A tryptophan set in a β-strand is the most distinctive residue of this site on an FHA domain protein from Actinomycetaceae. Its broad ring lies near a loop carrying a phenylalanine, and a helical minibinder of 79 residues is modelled across both.

Target sequence: MPVVRLVFDDGVSRDLSGTLVVGRNPSVDPAHRGAELMPIADRQKSVSKTHAALTATPQGLLVEDLRSTNGTVVISADGNPVPVAPGFPIWATDGASVLFGGRRVKVVIR

Starting binder: MLSNKETRRIIRRLKRRLKREARRQFRKFFRELQRVLRNVKDRREQRRERRKIGRRMDKFQARMTKRFMRLNRLEKRYS

Predicted starting complex, target first:
Amino acid sequence: MPVVRLVFDDGVSRDLSGTLVVGRNPSVDPAHRGAELMPIADRQKSVSKTHAALTATPQGLLVEDLRSTNGTVVISADGNPVPVAPGFPIWATDGASVLFGGRRVKVVIR
Amino acid sequence: MLSNKETRRIIRRLKRRLKREARRQFRKFFRELQRVLRNVKDRREQRRERRKIGRRMDKFQARMTKRFMRLNRLEKRYS
């Protein structure tokens, strides 16, 4: 099974096998009750408390915007930005990046 | 004349249809990717074929997110 690794813009990396909810001070999202909550430093005051859900699947990372103030964007491996509509998850595959507020994570799938 | 509640209900139905359409198309893209991984043995050719499918996926996702965003805006207008 492929392993999804997230490499954050502060150099922290981690493997992901389920759902991760990221935000400045994230709370349990009803649609993702089993998700790990990951607080993210927000120096630019641009990350929502509960910003986005990132789910590892065999096909890649599924990215859902949890009605964030500043939005979530997937930048494809070719550099094309795709905004994530609240309620409509989209795919980030190997080499893509996910922007949430002023923070960024790179997706590595092995 | 439709009420705001009736209009929101219609918009929610359109949003569900759009999500179903997207899921069907993503399944097709992933099947195409699996066929390439199984059948194309030359690594350089395989990378090229995966990249072509990926570009089509990116374009498709971009179109679908724009349509969904328009429906979100329309729904908010009738809230």
């Amino acid at each position: 099974m492929p392993v999804v690794r997230l490499v954050f813009d502060d150099g922290v990396s981690r493997d992901l096998s389920g759902t991760l909810v990221v935000g400045r001070n994230p709370s349990v999202d009803p649609a993702h009750r089993g998700a790990e909550l990951m607080p993210i430093a927000d120096r630019q005051k641009s990350v929502s408390k509960t910003h986005a859900a990132l789910t590892a699947t065999p096909q890649g990372l599924l990215v859902e915007d949890l009605r964030s103030t500043n939005g979530t964007v997937v930048i494809s491996a070719d550099g094309n930005p795709v905004p994530v509509a609240p309620g409509f998850p989209i795919w980030a595959t190997d080499g893509a990046s996910v922007l949430f507020g002023g923070r960024r994570v790179k997706v590595v799938i092995r | 004349m439709l009420s705001n509640k009736e209009t929101r209900r219609i918009i929610r139905r359109l949003k569900r249809r759009l999500k179903r359409e997207a899921r069907r198309q993503f399944r097709k893209f992933f099947r195409e990717l699996q066929r390439v991984l199984r059948n194309v043995k030359d690594r350089r050719e395989q990378r090229r074929e995966r990249r072509k499918i990926g570009r089509r996926m990116d374009k498709f996702q971009a179109r679908m997110t724009k349509r969904f965003m328009r429906l979100n805006r329309l729904e908010k207008r009738y809230s």

None of these binders has been made or tested, so every structure and outcome is computed rather than measured.

The tryptophan is target W91 and the phenylalanine is target F88. At the start, the binder's first helix meets W91 with F26 and F30, and F88 with K19 and A22. Its second helix runs past W91 and along the target's P83 to F88 stretch. Each design applies swaps to the running best, initially the starting binder.

## Design 1: F30I

If you make F30I in this binder, predicted binding to the target goes down sharply. Binder F30, in the first helix, rests against target Q59 and W91. With isoleucine, the model cannot place the binder reliably, so there are no new contacts to compare. The shorter, branched side chain may fit this spot poorly.

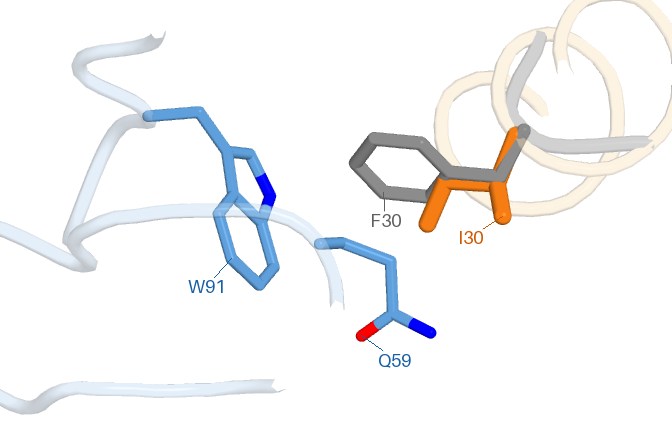
F30I laid onto the earlier pose near target Q59 and W91, with the old side chain gray, the new one orange and target residues blue. Only one of the repeated predictions is pictured each time, with dashes for its possible hydrogen bonds; the text counts only contacts that most of the models share.

## Design 2: F68Y

Given F68Y, the variant is expected to roughly equal the running best in binding the target. Binder F68, in the second helix, lies against the target loop at A85, G87 and F88, and tyrosine touches the same residues. The ring is preserved and the added hydroxyl appears to be tolerated. The starting binder remains the running best.

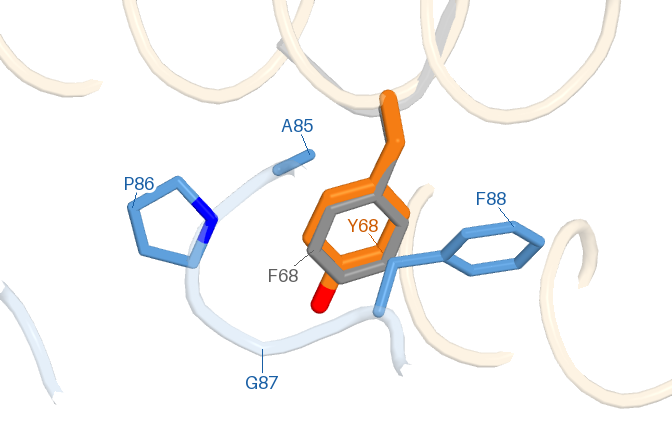
F68Y beside target A85, P86, G87 and F88.

## Design 3: L37R

Put simply, L37R is predicted to make this binder stick to the target more tightly. Binder L37, in the first helix, has no lasting contact with the target. The longer arginine reaches target P2 and hydrogen bonds to the backbone of target R110, which plausibly accounts for the gain. Elsewhere, binder R55 meets target D78, while binder T65 lets go of the P83 backbone and F88. This design becomes the running best.

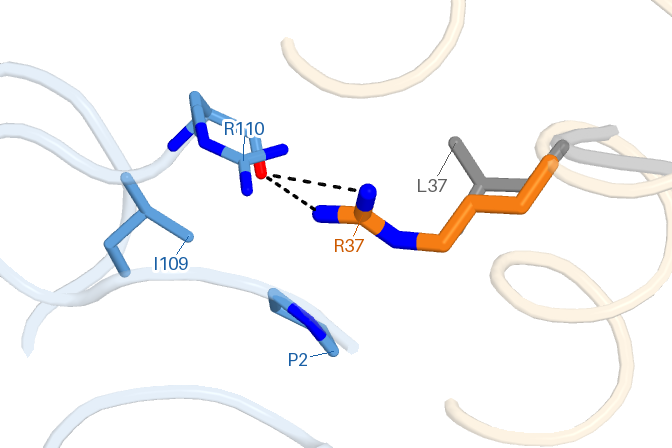
L37R near target P2, I109 and R110, with the old binder laid onto the new pose.

## Design 4: F68K

With F68K, predicted binding drops steeply. Lysine replaces the ring that covers target A85, G87 and F88, and no reliable pose emerges. A flexible, charged chain is probably a poor substitute for a flat surface against this nonpolar loop.

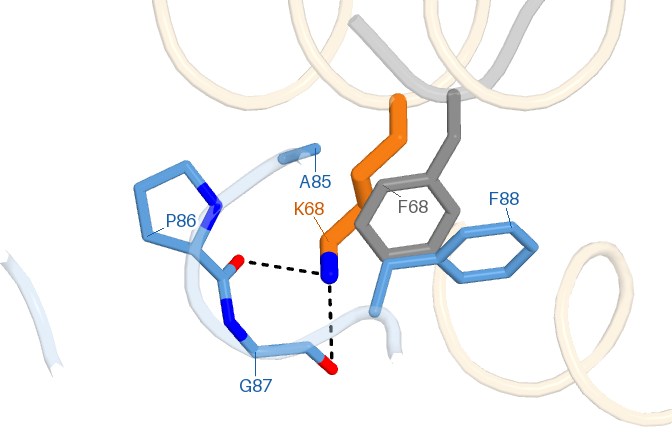
F68K beside target A85, P86, G87 and F88.

## Design 5: R50W

Given R50W, the variant is expected to fall far short of the running best. Binder R50, in the second helix, only grazes target D94, I109 and R110, and tryptophan keeps no stable contact. Such faint contacts do not explain so large a loss, though removing a positive charge near the acidic D94 may contribute.

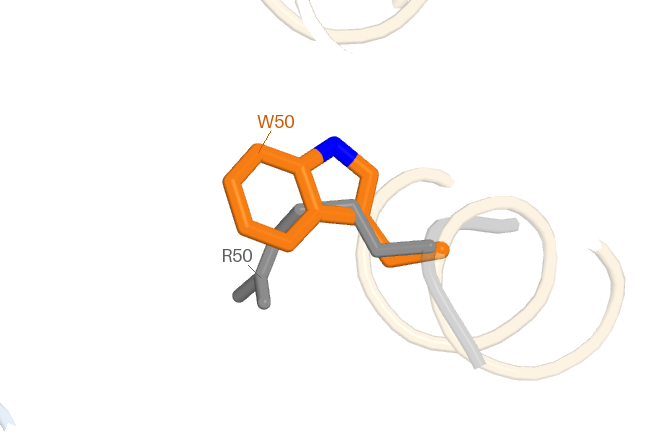
R50W with the old binder laid onto the new pose and no target residue close enough to draw.

## Design 6: Q61W

Q61W is predicted to make this binder stick much less tightly. Binder Q61, in the second helix, sits against target I90 and W91 and hydrogen bonds to the W91 backbone. Tryptophan extends the contact to V82 and F88 but gives up that bond, and the binder shifts. Binder K19 loses its bond to the G87 backbone and F30 leaves W91, although D58 finds hydrogen bonds to target S76 and N80. The larger ring seems to displace the binder from a better fit.

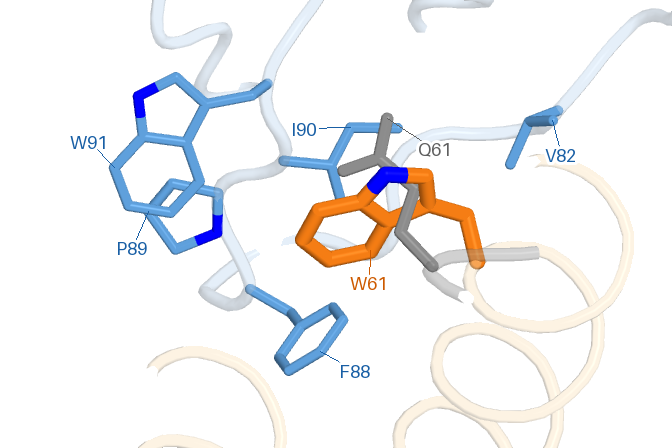
Q61W among target V82, F88, P89, I90 and W91.

## Design 7: F30M

If you make F30M, computed binding goes down a long way. Methionine keeps the contact with target Q59 but loses the one with W91, and binder A62 parts from target V82. Like isoleucine, it fails to stand in for phenylalanine, so hydrophobic character alone appears insufficient here.

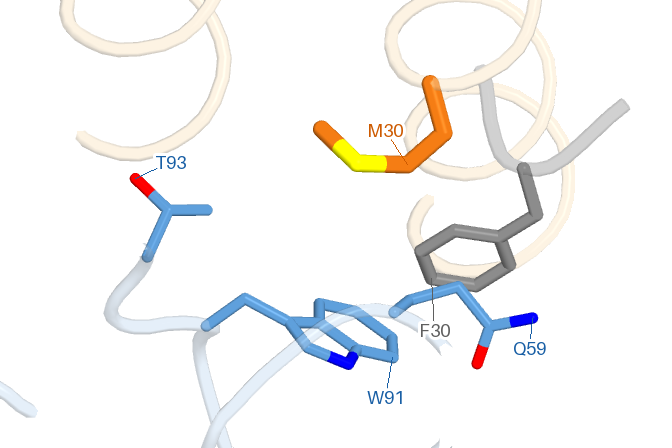
F30M near target Q59, W91 and T93.

## Design 8: L33S and A62E

Given L33S and A62E, the variant is expected to bind about as well as the running best. In the first helix, serine gives up binder L33's faint touch on target Q59. In the second, E62 keeps alanine's contact with target V82 and adds a hydrogen bond to N80. Binder T65 gains bonds to the P83 and A85 backbone, while R55 leaves target D78. The swaps may each be neutral or may offset one another, and neither is kept.

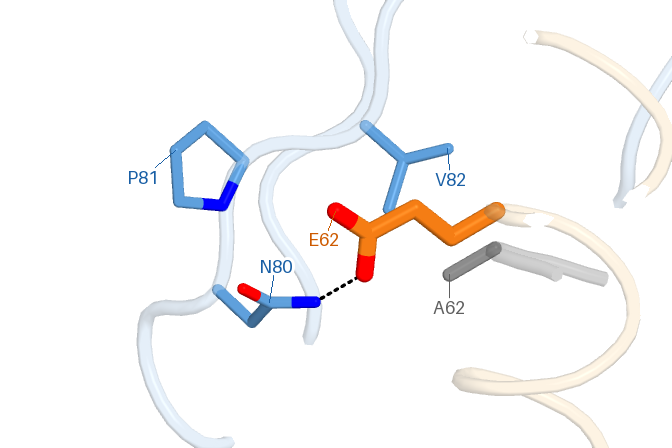
A62E beside target N80, P81 and V82.

## Design 9: T65F

Put simply, T65F is predicted to loosen the binder's hold greatly. Binder T65, in the second helix, lightly brushes target V82, P83, A85, F88 and I90. Phenylalanine presses against P83, V84 and A85, and the pose shifts. Binder D58 gains bonds to target S76 and N80, but M57 and Q61 no longer rest on W91. As at position 61, added bulk seems to cost more elsewhere than it gains locally.

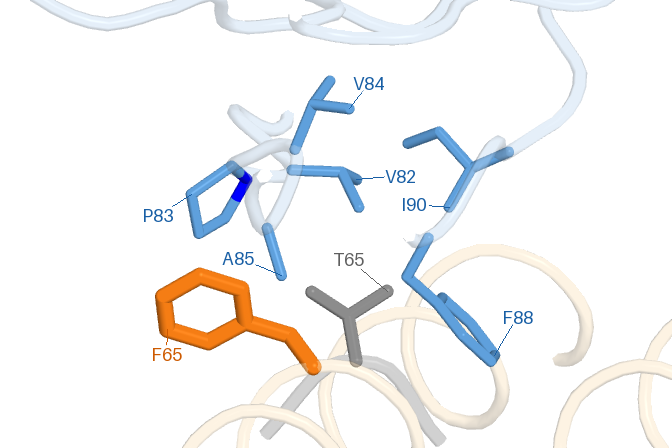
T65F among target V82, P83, V84, A85, F88 and I90.

## Design 10: K19R and R37L

If you make K19R and R37L, predicted binding goes down. Arginine at binder position 19 does what lysine does, touching target F88 and bonding to the G87 backbone. Restoring leucine at 37 removes the contacts with target P2 and R110, although binder T65 gains backbone bonds to P83 and A85. The reversal is the likelier cause, since design 3 tests the opposite swap alone.

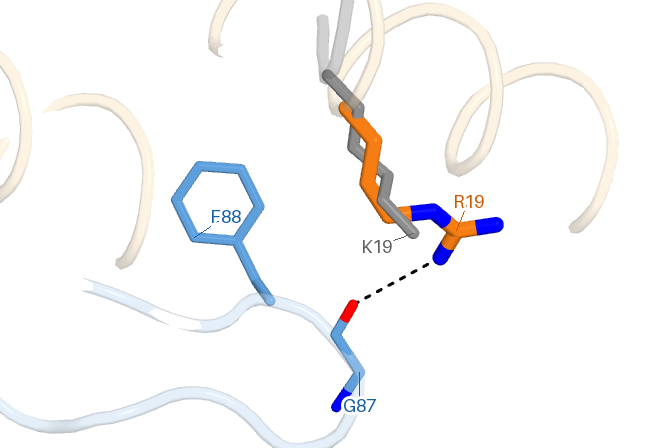
K19R beside target G87 and F88.

## Design 11: R47K and R50I

Given R47K and R50I, the variant is expected to fall short of the running best. Binder R47, in the second helix, forms a salt bridge with target D94 that lysine does not maintain, despite its like charge. Isoleucine loses R50's light contacts with D94, I109 and R110, and binder M57 comes off W91. Arginine's reach and forked tip may suit this patch, but the two swaps cannot be judged separately.

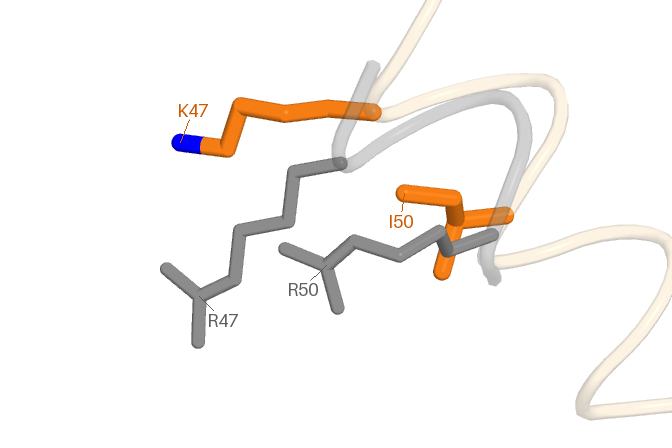
R47K and R50I with the old binder laid onto the new pose and no target residue close enough to draw.

## Design 12: F68Q

F68Q is predicted to make this binder stick far less tightly. Glutamine still reaches target A85 and F88 but loses G87. Glycine has no side chain, leaving a flat stretch of backbone that a ring can cover. With tyrosine tolerated and both lysine and glutamine costly, position 68 appears to need an aromatic residue.

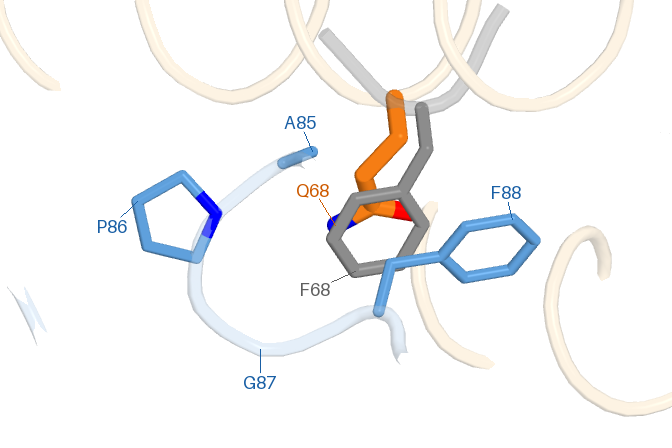
F68Q beside target A85, P86, G87 and F88.

## Design 13: M69D

With M69D, modelled binding goes down. Binder M69, in the second helix, spans target P83 and A85, whereas aspartate reaches only A85. Binder T65 gains contacts along the same loop, but M57 leaves W91. A short, charged side chain is probably ill suited to these nonpolar residues.

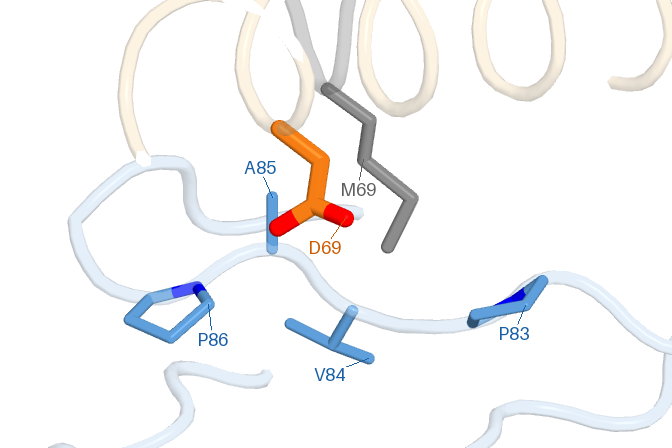
M69D near target P83, V84, A85 and P86.

## Design 14: F30E and F68Y

Given F30E and F68Y, the variant is expected to surpass the running best. Binder E30 leaves target W91 and lies against P58 and Q59, while Y68 keeps G87 and F88 but loses A85. F68Y alone is neutral in the starting binder, which hints at a role for glutamate, but F30E is not tested alone. Position 30 evidently can do without a ring in this setting, though the contacts do not explain why glutamate fares so differently from isoleucine and methionine. Both swaps enter the running best.

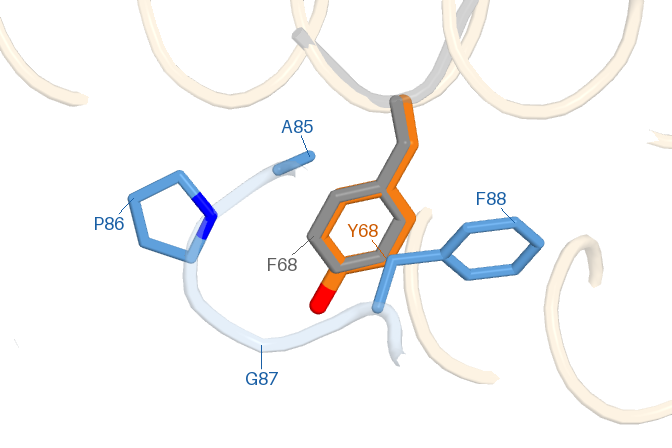
F68Y, made together with F30E, beside target A85, P86, G87 and F88.

## Design 15: L18V and G54Q

Put simply, L18V and G54Q are predicted to make this binder stick less tightly. In the first helix, the shorter valine only skims target F88, where binder L18 makes firm contact. In the second, glutamine presses on target T93, which G54 hardly reaches. Binder R50 loses its bond to the I109 backbone, and R51 its salt bridge with D94. Reduced cover on F88, crowding at T93 or both could be responsible.

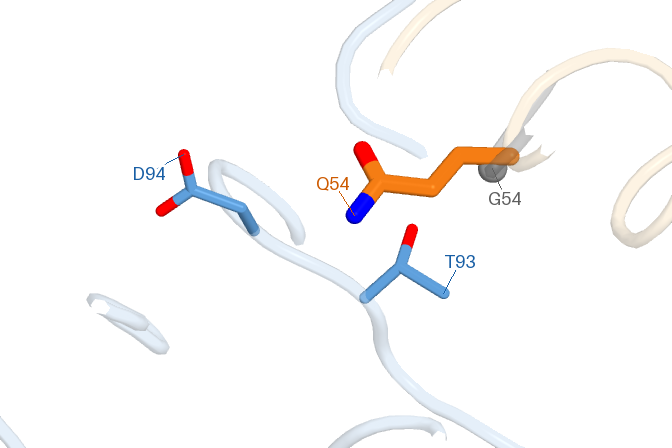
G54Q near target T93 and D94.

## Design 16: D58P

If you make D58P, predicted binding goes down. Both aspartate and proline touch target S76, but proline lacks the backbone hydrogen a helix needs and may distort the second helix. The losses appear at a distance: binder L18 leaves target F88, E30 leaves P58, and R37 loses its bond to R110. Binder Y68 regains A85, apparently without making up for them.

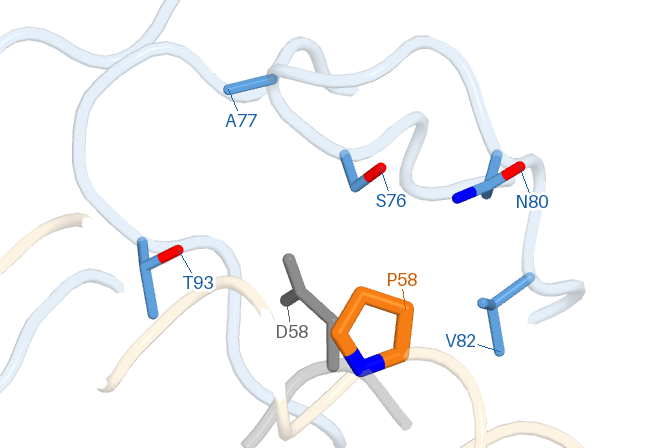
D58P near target S76, A77, N80, V82 and T93.

## Design 17: F26M

Given F26M, the variant is expected to outdo the running best. Binder position 26, in the first helix, rests on target W91 before and after the swap. Elsewhere, binder R50 gains contact with target R110 and D58 bonds to T93, while L18 leaves F88 and M57 leaves W91. Flexible methionine may let the helices settle more favorably while still covering the tryptophan. This design becomes the running best.

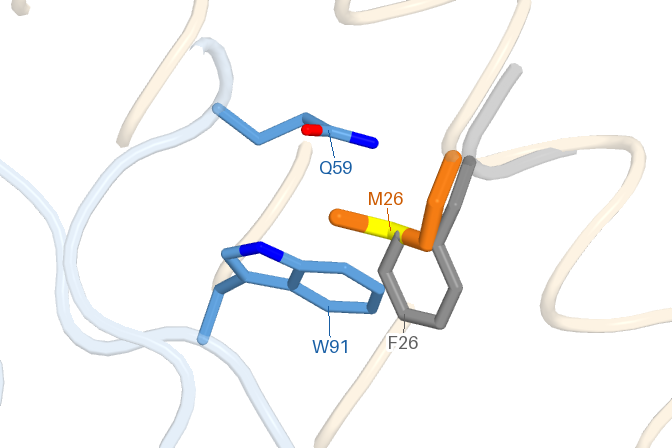
F26M beside target Q59 and W91.

## Design 18: G54L

G54L is predicted to make this binder stick much less tightly. Leucine, like glycine, only just touches target T93. Binder E30 gains a bond to target Q59, A62 meets V82 and Y68 meets A85, but E30, L33 and R37 lose their contacts with P58, Q59 and P2, respectively. Together with design 15, this suggests that a larger side chain at 54 disturbs how the binder sits.

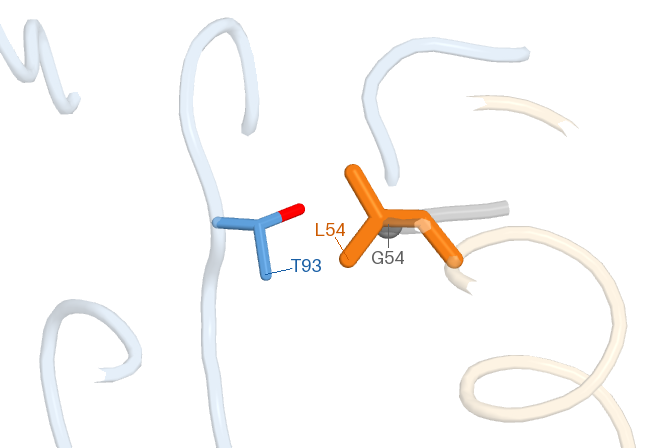
G54L near target T93.

## What the target wants

The best binder overall is design 17, which carries F26M, F30E, L37R and F68Y. It is predicted to bind far better than the start, and its interface is modelled with confidence.

Final binder: MLSNKETRRIIRRLKRRLKREARRQMRKFERELQRVRRNVKDRREQRRERRKIGRRMDKFQARMTKRYMRLNRLEKRYS

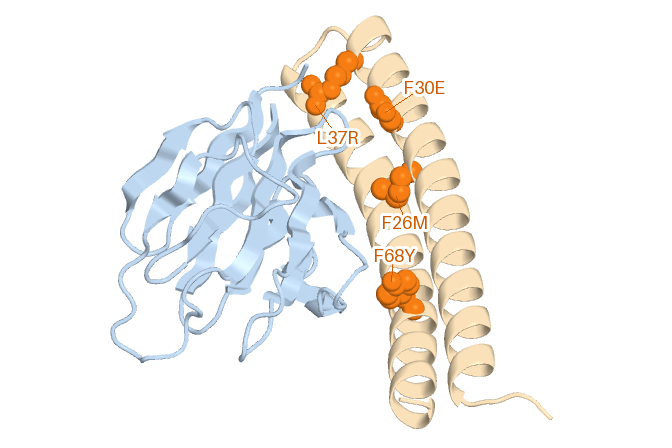
The whole final complex, with the target pale blue, the binder pale orange and the side chains that differ from the start as orange spheres.

The predictions favor close cover of target W91 and F88. At W91, binder methionine 26 supplies a flexible nonpolar surface and glutamine 61 a backbone hydrogen bond. Around F88, they favor an aromatic ring at binder position 68, with K19 bonding to the G87 backbone and a nonpolar M69 over P83 and A85.

Toward the other end of the site, they favor arginine at binder position 37, reaching target P2 and R110, and keeping the arginines at 47, 50 and 51, which all pair with target D94 in the final model. Beside target P58 and Q59, glutamate at 30 is favored, though only shown in company with Y68.

The predictions argue against isoleucine or methionine at 30, larger side chains at 54, bulky rings at 50, 61 or 65, proline at 58, lysine or glutamine at 68, and aspartate at 69.